The target is an ArsR-family transcriptional regulator from Bacillota, or possibly one domain of it.

Target sequence: MGNEHNALACGNFIEDSIDFDFYKALFDPVRSKILVYIASSGKKSVNEIAENFTQDRSVISRHLDLMSRYGIISKTKINRYVFYEVNSTFILDKFEETTENLKRLLEITKSK

Starting binder sequence: SKSLRKALEKFLKIFKKVHSFFKKLLAIASSDDDDDDDDDDDDDDKEKKAFLLVEIRRAGERVLELLEALLERLQ

Folding the sequences together gives this model.
């Protein structure tokens, strides 16, 4: 097997195995604080969240939209109000998937 | 390559640690239903959550650094 072929296959597999954008969304300094706040406080609206942060409401709202888009938090509508809560199952499933994929990558590179 | 394999090993090691901290945080959050008559346990849970927040943020920074390094190797 050529080195170029193995490198391309390994690179493609890594990109398919690790959801880099999800982890960048999850571990952002501001979004990490928002996540822990909601996890410890329960379901919250944008206004309730923004009251506990120094960033403008519009900045907080954009973080929440991004987190919701990546599945980190779930959006629920009760009447005209929108609430957010941590999507614990999705986050933990992502960690499990990534851990399993990394173990497989290490096995593949070892057994060559 | 050997360099890529070492980067993956380091990433897996840190990632497992962060995963463990997240499990603990989310387990505490979901167990709030069990604290129906106990004020003293609320203070302990608050301290545990604060400790886990610090650890998650610190380890998360390391994850982001390692992710960036992996992306650079993938070009």
């Amino acid at each position: 097997m050529g080195n170029e072929h193995n490198a391309l296959a390994c690179g493609n597999f890594i990109e398919d195995s690790i959801d880099f954008d999800f982890y960048k969304a999850l571990f952002d300094p501001v979004r990490s604080k928002i996540l822990v706040y909601i996890a410890s406080s329960g379901k919250k609206s944008v206004n309730e969240i923004a009251e506990n942060f120094t960033q403008d409401r519009s900045v907080i709202s954009r973080h929440l939209d991004l987190m919701s888009r990546y599945g980190i938090i779930s959006k629920t509508k009760i009447n005209r109000y929108v609430f957010y809560e941590v999507n614990s199952t999705f986050i933990l499933d992502k960690f499990e998937e990534t851990t399993e994929n990394l173990k497989r990558l290490l096995e593949i590179t070892k057994s060559k | 390559s050997k360099s890529l394999r070492k980067a993956l090993e380091k990433f897996l090691k840190i990632f497992k640690k962060v995963h463990s901290f997240f499990k603990k945080l989310l387990a505490i959050a979901s167990s709030d239903d069990d604290d129906d008559d106990d004020d003293d346990d609320d203070d302990d849970d608050k301290e545990k959550k604060a400790f886990l927040l610090v650890e998650i943020r610190r380890a998360g920074e390391r994850v982001l650094e390692l992710l960036e390094a992996l992306l650079e190797r993938l070009q």

All structures and binding effects described here were predicted by computation, not measured.

## Step 1: His19→Leu

His19, in the binder's first helix, lay against target Phe95. Predicted engagement of the target waned with leucine there, so the starting design remained the baseline. Leucine kept Phe95 and reached target Glu96, but a purely nonpolar side chain may have suited this partly polar surface less well.

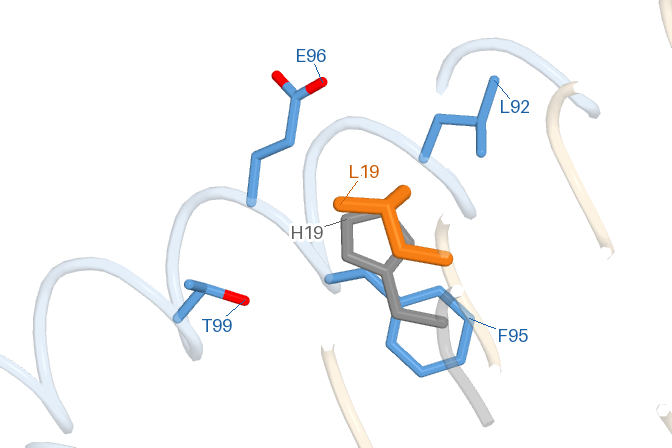
His19→Leu near target Phe95, Glu96 and Thr99, with the old side chain gray, the new one orange and the target's residues blue. Throughout, dashed lines are the polar contacts of just the one model drawn; some don't hold up in repeat predictions, and the text doesn't count them.

## Step 2: Lys16→Tyr

Binder Lys16 sat near the like charge of target Lys103. In the model, tyrosine appeared to leave binding unaffected, and it was not kept. It packed on target Thr99 and hydrogen-bonded to Lys103, but binder Arg5 lost its hydrogen bonds, perhaps cancelling the gain.

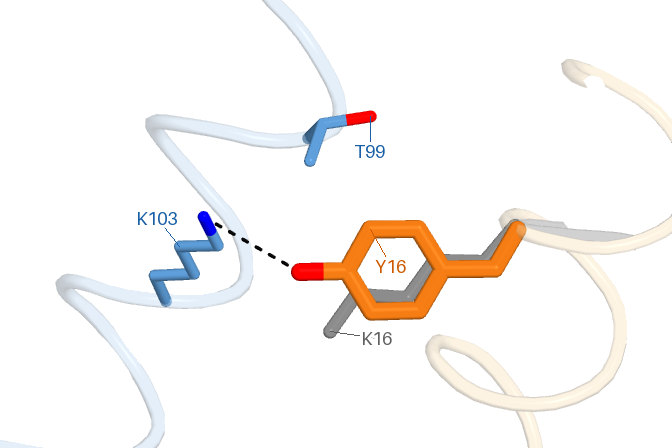
Lys16→Tyr beside target Thr99 and Lys103.

## Step 3: Leu12→Ser

Binder Leu12 rested on target Thr99 and Leu102. The serine variant's predicted affinity increased, and it became the baseline. Serine only grazed target Leu102 and Leu106, but binder His19 gained a hydrogen bond to Thr99, Phe15 reached Leu102, and Lys16 no longer sat close to target Lys103. The benefit probably came from these adjustments among its neighbors.

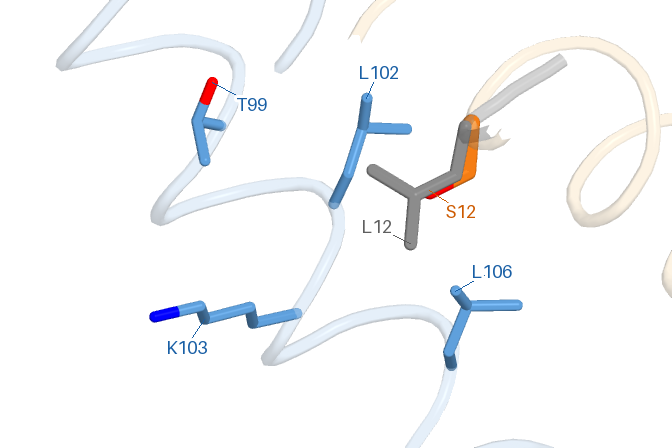
Leu12→Ser with target Thr99, Leu102 and Leu106.

## Step 4: His19→Ser and Leu71→Val

Binder His19 now touched target Phe95 and Glu96 and hydrogen-bonded to Thr99, while Leu71, in the second helix, met target Phe20. With both replaced, predicted binding got much worse, and the baseline stood. Valine still reached Phe20, but serine kept only Phe95, and a salt bridge from binder Glu68 to target Lys24 vanished. Either replacement could have been responsible.

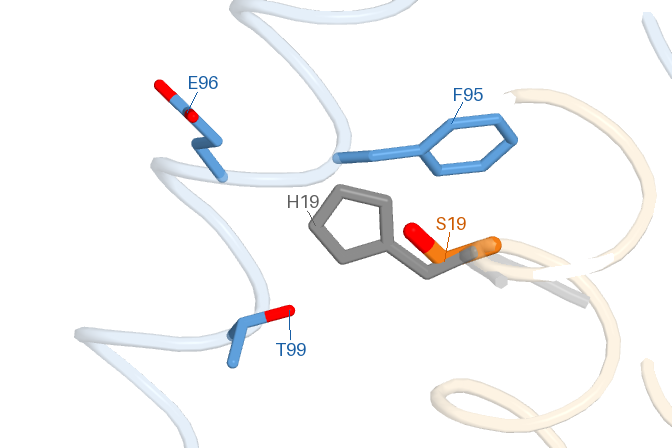
His19→Ser with target Phe95, Glu96 and Thr99.

## Step 5: Phe15→Ile

Binder Phe15 contacted target Tyr23, Phe95, Thr98 and Leu102. Modeled engagement intensified with isoleucine, which was carried forward. It kept only Tyr23 and Thr98, and His19 lost its hydrogen bond, but binder Ser12 and Lys16 settled onto target Leu102 and Thr99. A more compact hydrophobic side chain may have let the helix seat better.

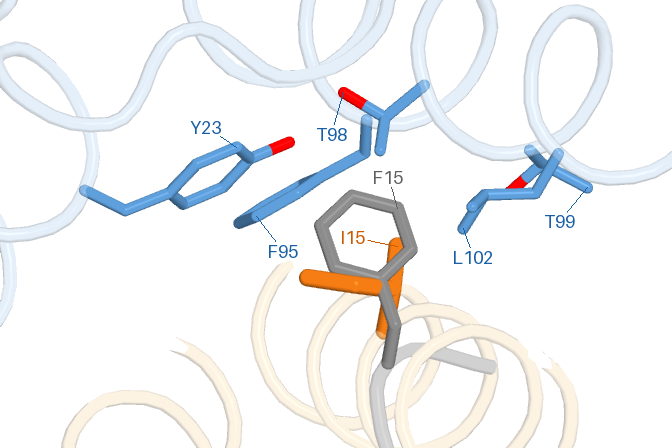
Phe15→Ile among target Tyr23, Phe95, Thr98 and Leu102.

## Step 6: Phe22→Val

Binder Phe22 filled a hydrophobic pocket formed by target Leu26, Phe27, Leu35, Ile91 and Phe95. Valine appeared to impair binding in the model and was dropped. It reached only Phe95, and binder Leu25 and Lys49 lost their contacts too. Valine was probably too small for this site.

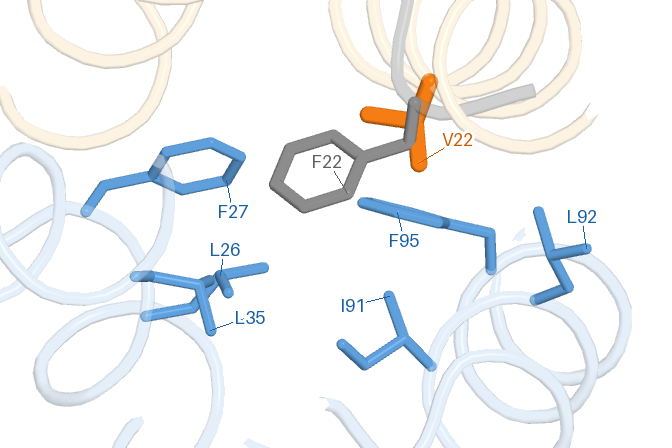
Phe22→Val with target Leu26, Phe27, Leu35, Ile91 and Phe95.

## Step 7: Phe11→Tyr

Binder Phe11 packed against target Ile18 and Leu102. The tyrosine variant's predicted affinity decreased sharply, and the baseline stayed. The binder adopted a different pose, with tyrosine against target Cys10, Gly11 and Ile14 and hydrogen-bonded to the backbone of Ala7 and Gly11. The original hydrophobic site probably offered its hydroxyl no partner.

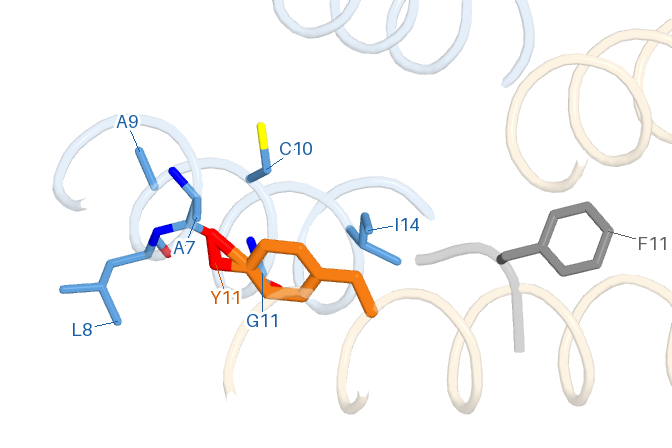
Phe11→Tyr near target Ala7, Cys10, Gly11 and Ile14, with the old binder laid onto the new pose.

## Step 8: Leu67→Phe

Binder Leu67, in the second helix, lay on target Phe20. With phenylalanine, predicted binding got far worse, and the replacement was discarded. The ring touched Phe20 and target Lys24, but binder Leu71 came off Phe20 and Leu8 off target Ile14. The extra bulk seemed to disturb the surrounding packing.

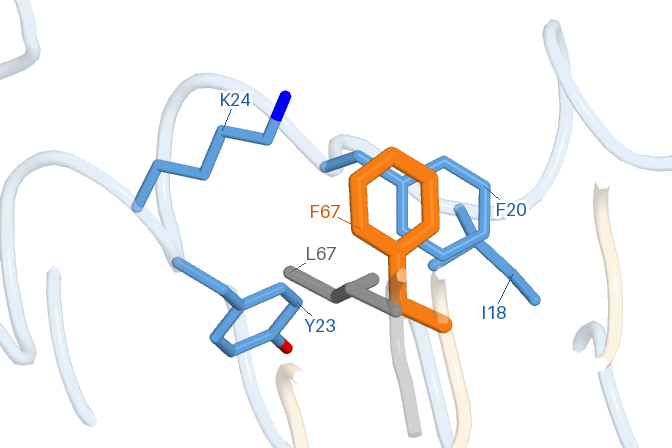
Leu67→Phe beside target Phe20 and Lys24.

## Step 9: His19→Tyr

In this baseline, binder His19 touched target Phe95 and Glu96. Computed engagement waned steeply with tyrosine, which was not kept. It retained both contacts, reached target Leu92 and hydrogen-bonded to Glu96, so the contacts did not explain the loss.

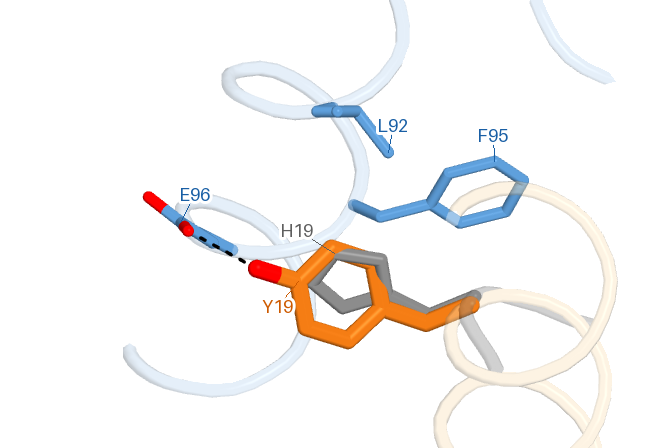
His19→Tyr with target Leu92, Phe95 and Glu96.

## Step 10: Arg5→His

Binder Arg5 packed on target Leu106 and Lys110 and hydrogen-bonded to Thr109 and the Leu106 backbone. Histidine appeared to leave modeled binding unaffected, so arginine stayed. The ring preserved all these interactions and also packed on Thr109, suggesting that hydrogen bonding mattered more here than positive charge.

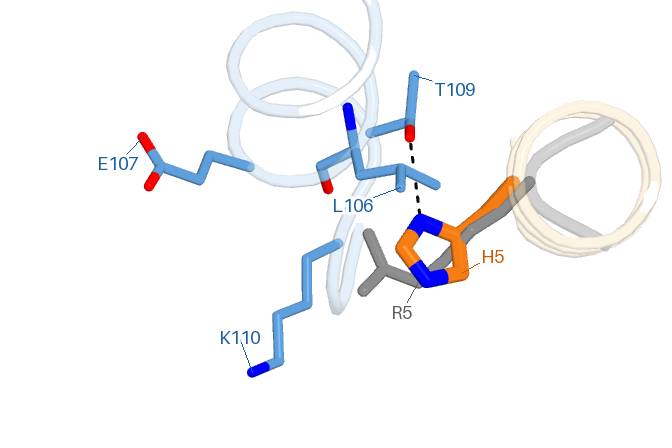
Arg5→His with target Leu106, Thr109 and Lys110.

## Step 11: Ile56→Thr

Binder Ile56, in the second helix, only brushed target Phe27 and Val36. The threonine variant's predicted affinity decreased greatly, and it was set aside. Threonine made no lasting target contact. So little lost contact hardly explained the drop, though isoleucine may have supported the binder's own hydrophobic core.

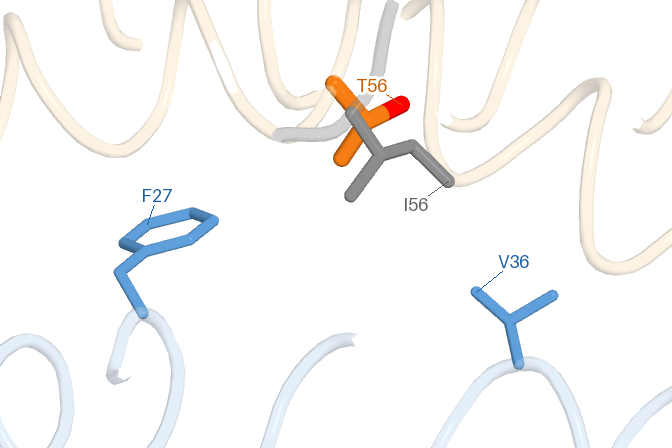
Ile56→Thr near target Phe27 and Val36.

## Step 12: Phe11→Tyr and His19→Leu

Binder Phe11 met target Ile18 and Leu102, and His19 met target Phe95 and Glu96. With the two replacements together, predicted binding got much worse, and neither was kept. The pose changed: tyrosine touched target Ile14 and Glu15, hydrogen-bonding to the latter, while leucine had no stable contact. Since Phe11→Tyr alone had also shifted the pose, it was the likelier cause.

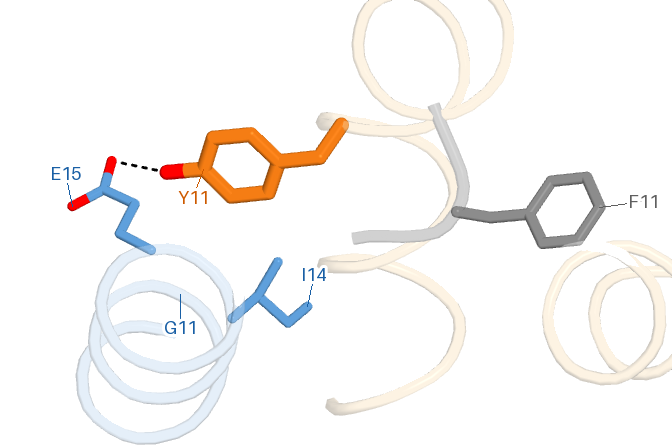
Phe11→Tyr near target Ile14 and Glu15, with the old binder laid onto the new pose.

## Step 13: Phe22→Ile

Binder Phe22 still occupied the pocket of target Leu26, Phe27, Leu35, Ile91 and Phe95. Predicted engagement persisted essentially unchanged with isoleucine, and the baseline stood. Isoleucine touched only target Leu92 and Phe95, while binder Ile15 gained Phe95 and Arg57 gained target Val36. An aromatic ring thus seemed dispensable, with isoleucine perhaps supplying just enough bulk where valine had not.

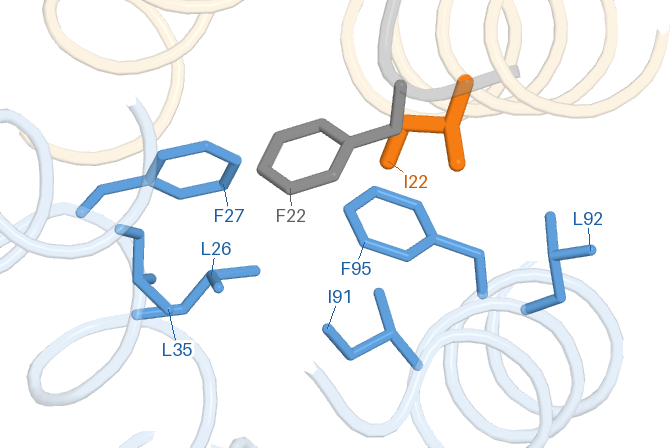
Phe22→Ile with target Leu26, Phe27, Leu35, Ile91, Leu92 and Phe95.

## Step 14: Ser12→Leu and Val18→Gly

Binder Ser12 touched target Leu102, and Val18 lay on target Phe27 and Phe95. The pair appeared to leave modeled binding unaffected and was not adopted. Leucine packed on target Thr99 and Leu102, glycine scarcely reached Phe95, and binder Lys16 again approached target Lys103. The separate effects could not be untangled, but serine's earlier advantage may have depended on its surroundings.

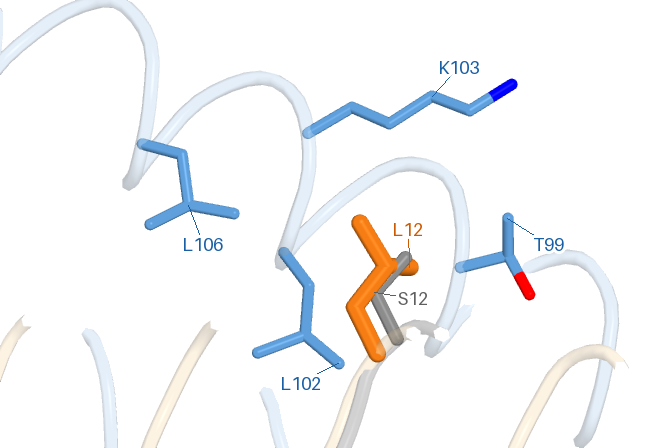
Ser12→Leu with target Thr99, Leu102 and Lys103.

## Step 15: Arg5→His and Leu26→Phe

Binder Arg5 contacted target Leu106, Thr109 and Lys110, while Leu26, toward the other end of the helix, touched target Ser88 and Leu92. The double variant's predicted affinity increased, and it became the baseline. Histidine kept the hydrogen bonds, and phenylalanine added target Val86 and Ile91 to leucine's contacts. Because Arg5→His alone had been neutral, the gain probably came from the ring covering more hydrophobic surface.

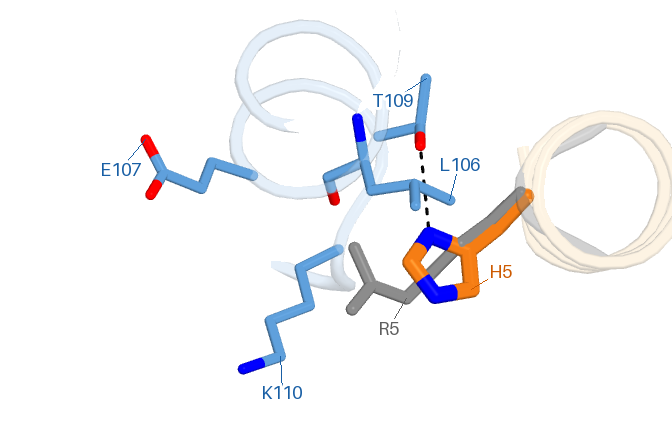
Arg5→His beside target Leu106, Thr109 and Lys110.

## Step 16: Glu9→Pro

Binder Glu9 rested on target Leu106. With proline, predicted binding got far worse, and glutamate stayed. The pose changed, and proline held no consistent target contact. Lacking a backbone amide hydrogen, it probably distorted the first helix.

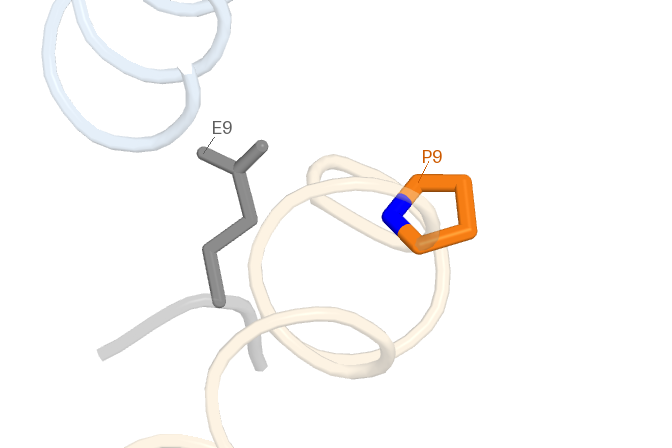
Glu9→Pro, with the old binder laid onto the new pose and no target residue close enough to draw.

## Step 17: Asp45→Val

Binder Asp45, in the second helix, had no lasting contact with the target. Computed engagement remained about the same with valine, which was not retained. Valine made no steady contact either, as might be expected away from the interface.

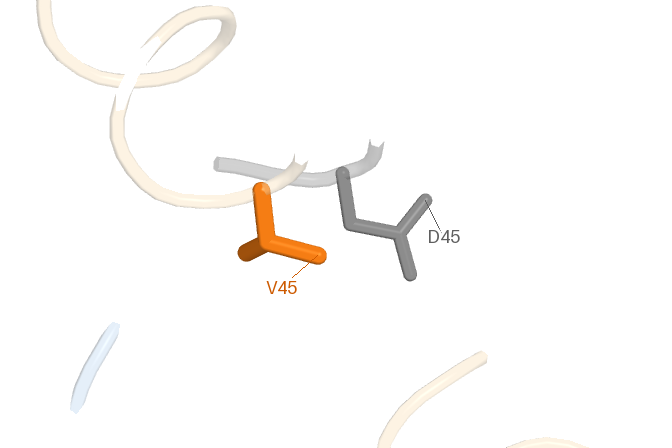
Asp45→Val, with no target residue close enough to draw.

## Step 18: Leu74→Ala

Binder Leu74, near the chain's end, packed on target Gly11, Ile14 and Phe20. Alanine appeared to leave modeled binding unaffected, and the baseline was kept. It only skimmed target Cys10, Gly11 and Ile14, suggesting that packing at this edge contributed little.

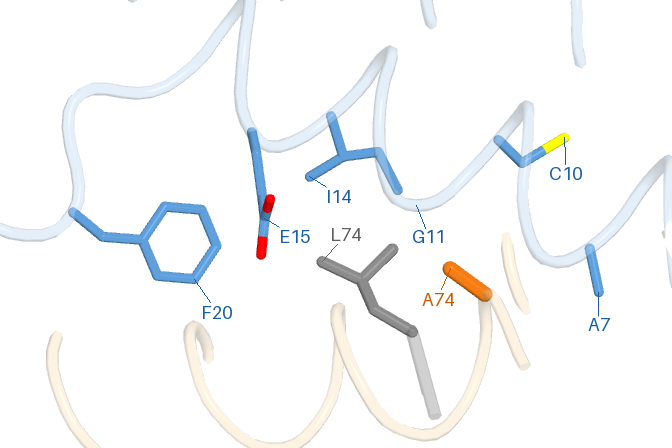
Leu74→Ala near target Cys10, Gly11, Ile14 and Phe20.

## Step 19: Ala29→Val

Binder Ala29 made glancing contact with target Ala39. The valine variant's predicted affinity was maintained, and it was not carried forward. Valine packed on Ala39, but binder Leu25 lost that contact and Leu8 lost target Leu106, so the changes may have balanced out.

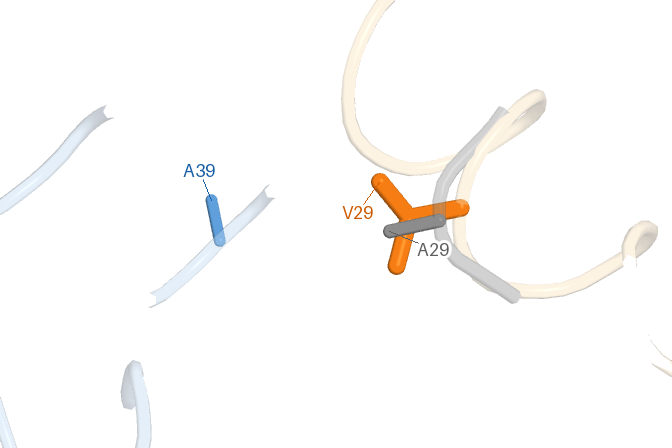
Ala29→Val beside target Ala39.

## The resulting design

The best design was the one from step 15, carrying Arg5→His, Leu12→Ser, Phe15→Ile and Leu26→Phe. It was predicted to bind far better than the starting design, with a confidently modeled interface.

Final binder sequence: SKSLHKALEKFSKIIKKVHSFFKKLFAIASSDDDDDDDDDDDDDDKEKKAFLLVEIRRAGERVLELLEALLERLQ

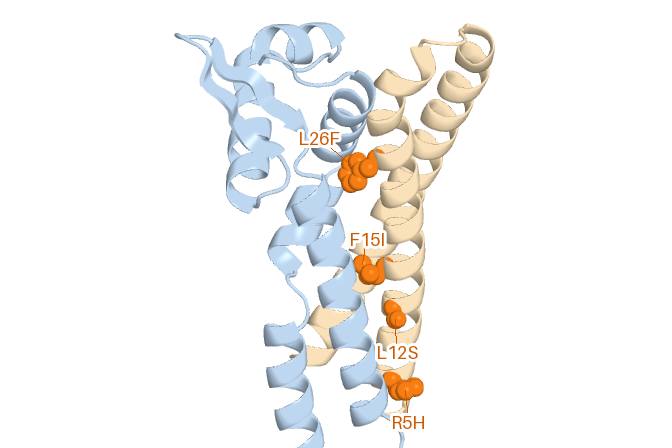
The final complex, with the target pale blue, the binder pale orange and the side chains that differ from the start as orange spheres.

## What the target wanted

The predictions favored a largely hydrophobic face on the binder's first helix, sized to each site. That meant phenylalanine at position 11 against target Ile18 and Leu102, compact isoleucine at 15 against Tyr23 and Thr98, phenylalanine or isoleucine at 22 beside Phe95, and probably phenylalanine at 26 over Val86, Ile91 and Leu92.

Among the polar positions, histidine fared best at binder position 19, against target Phe95 and Glu96. Either arginine or histidine at 5 supplied hydrogen bonds to target Leu106 and Thr109. Serine helped at 12, at least in the setting where it was introduced. On the second helix, the models favored keeping Ile56 and Leu67, the latter on target Phe20, while positions 29, 45 and 74 of the binder tolerated the replacements tried.

The predictions argued against proline at binder position 9, a ring hydroxyl at 11, leucine or tyrosine at 19, a side chain as small as valine at 22, polar threonine at 56 and aromatic bulk at 67. A side chain's fit with its neighbors seemed to matter more than how many target residues it touched.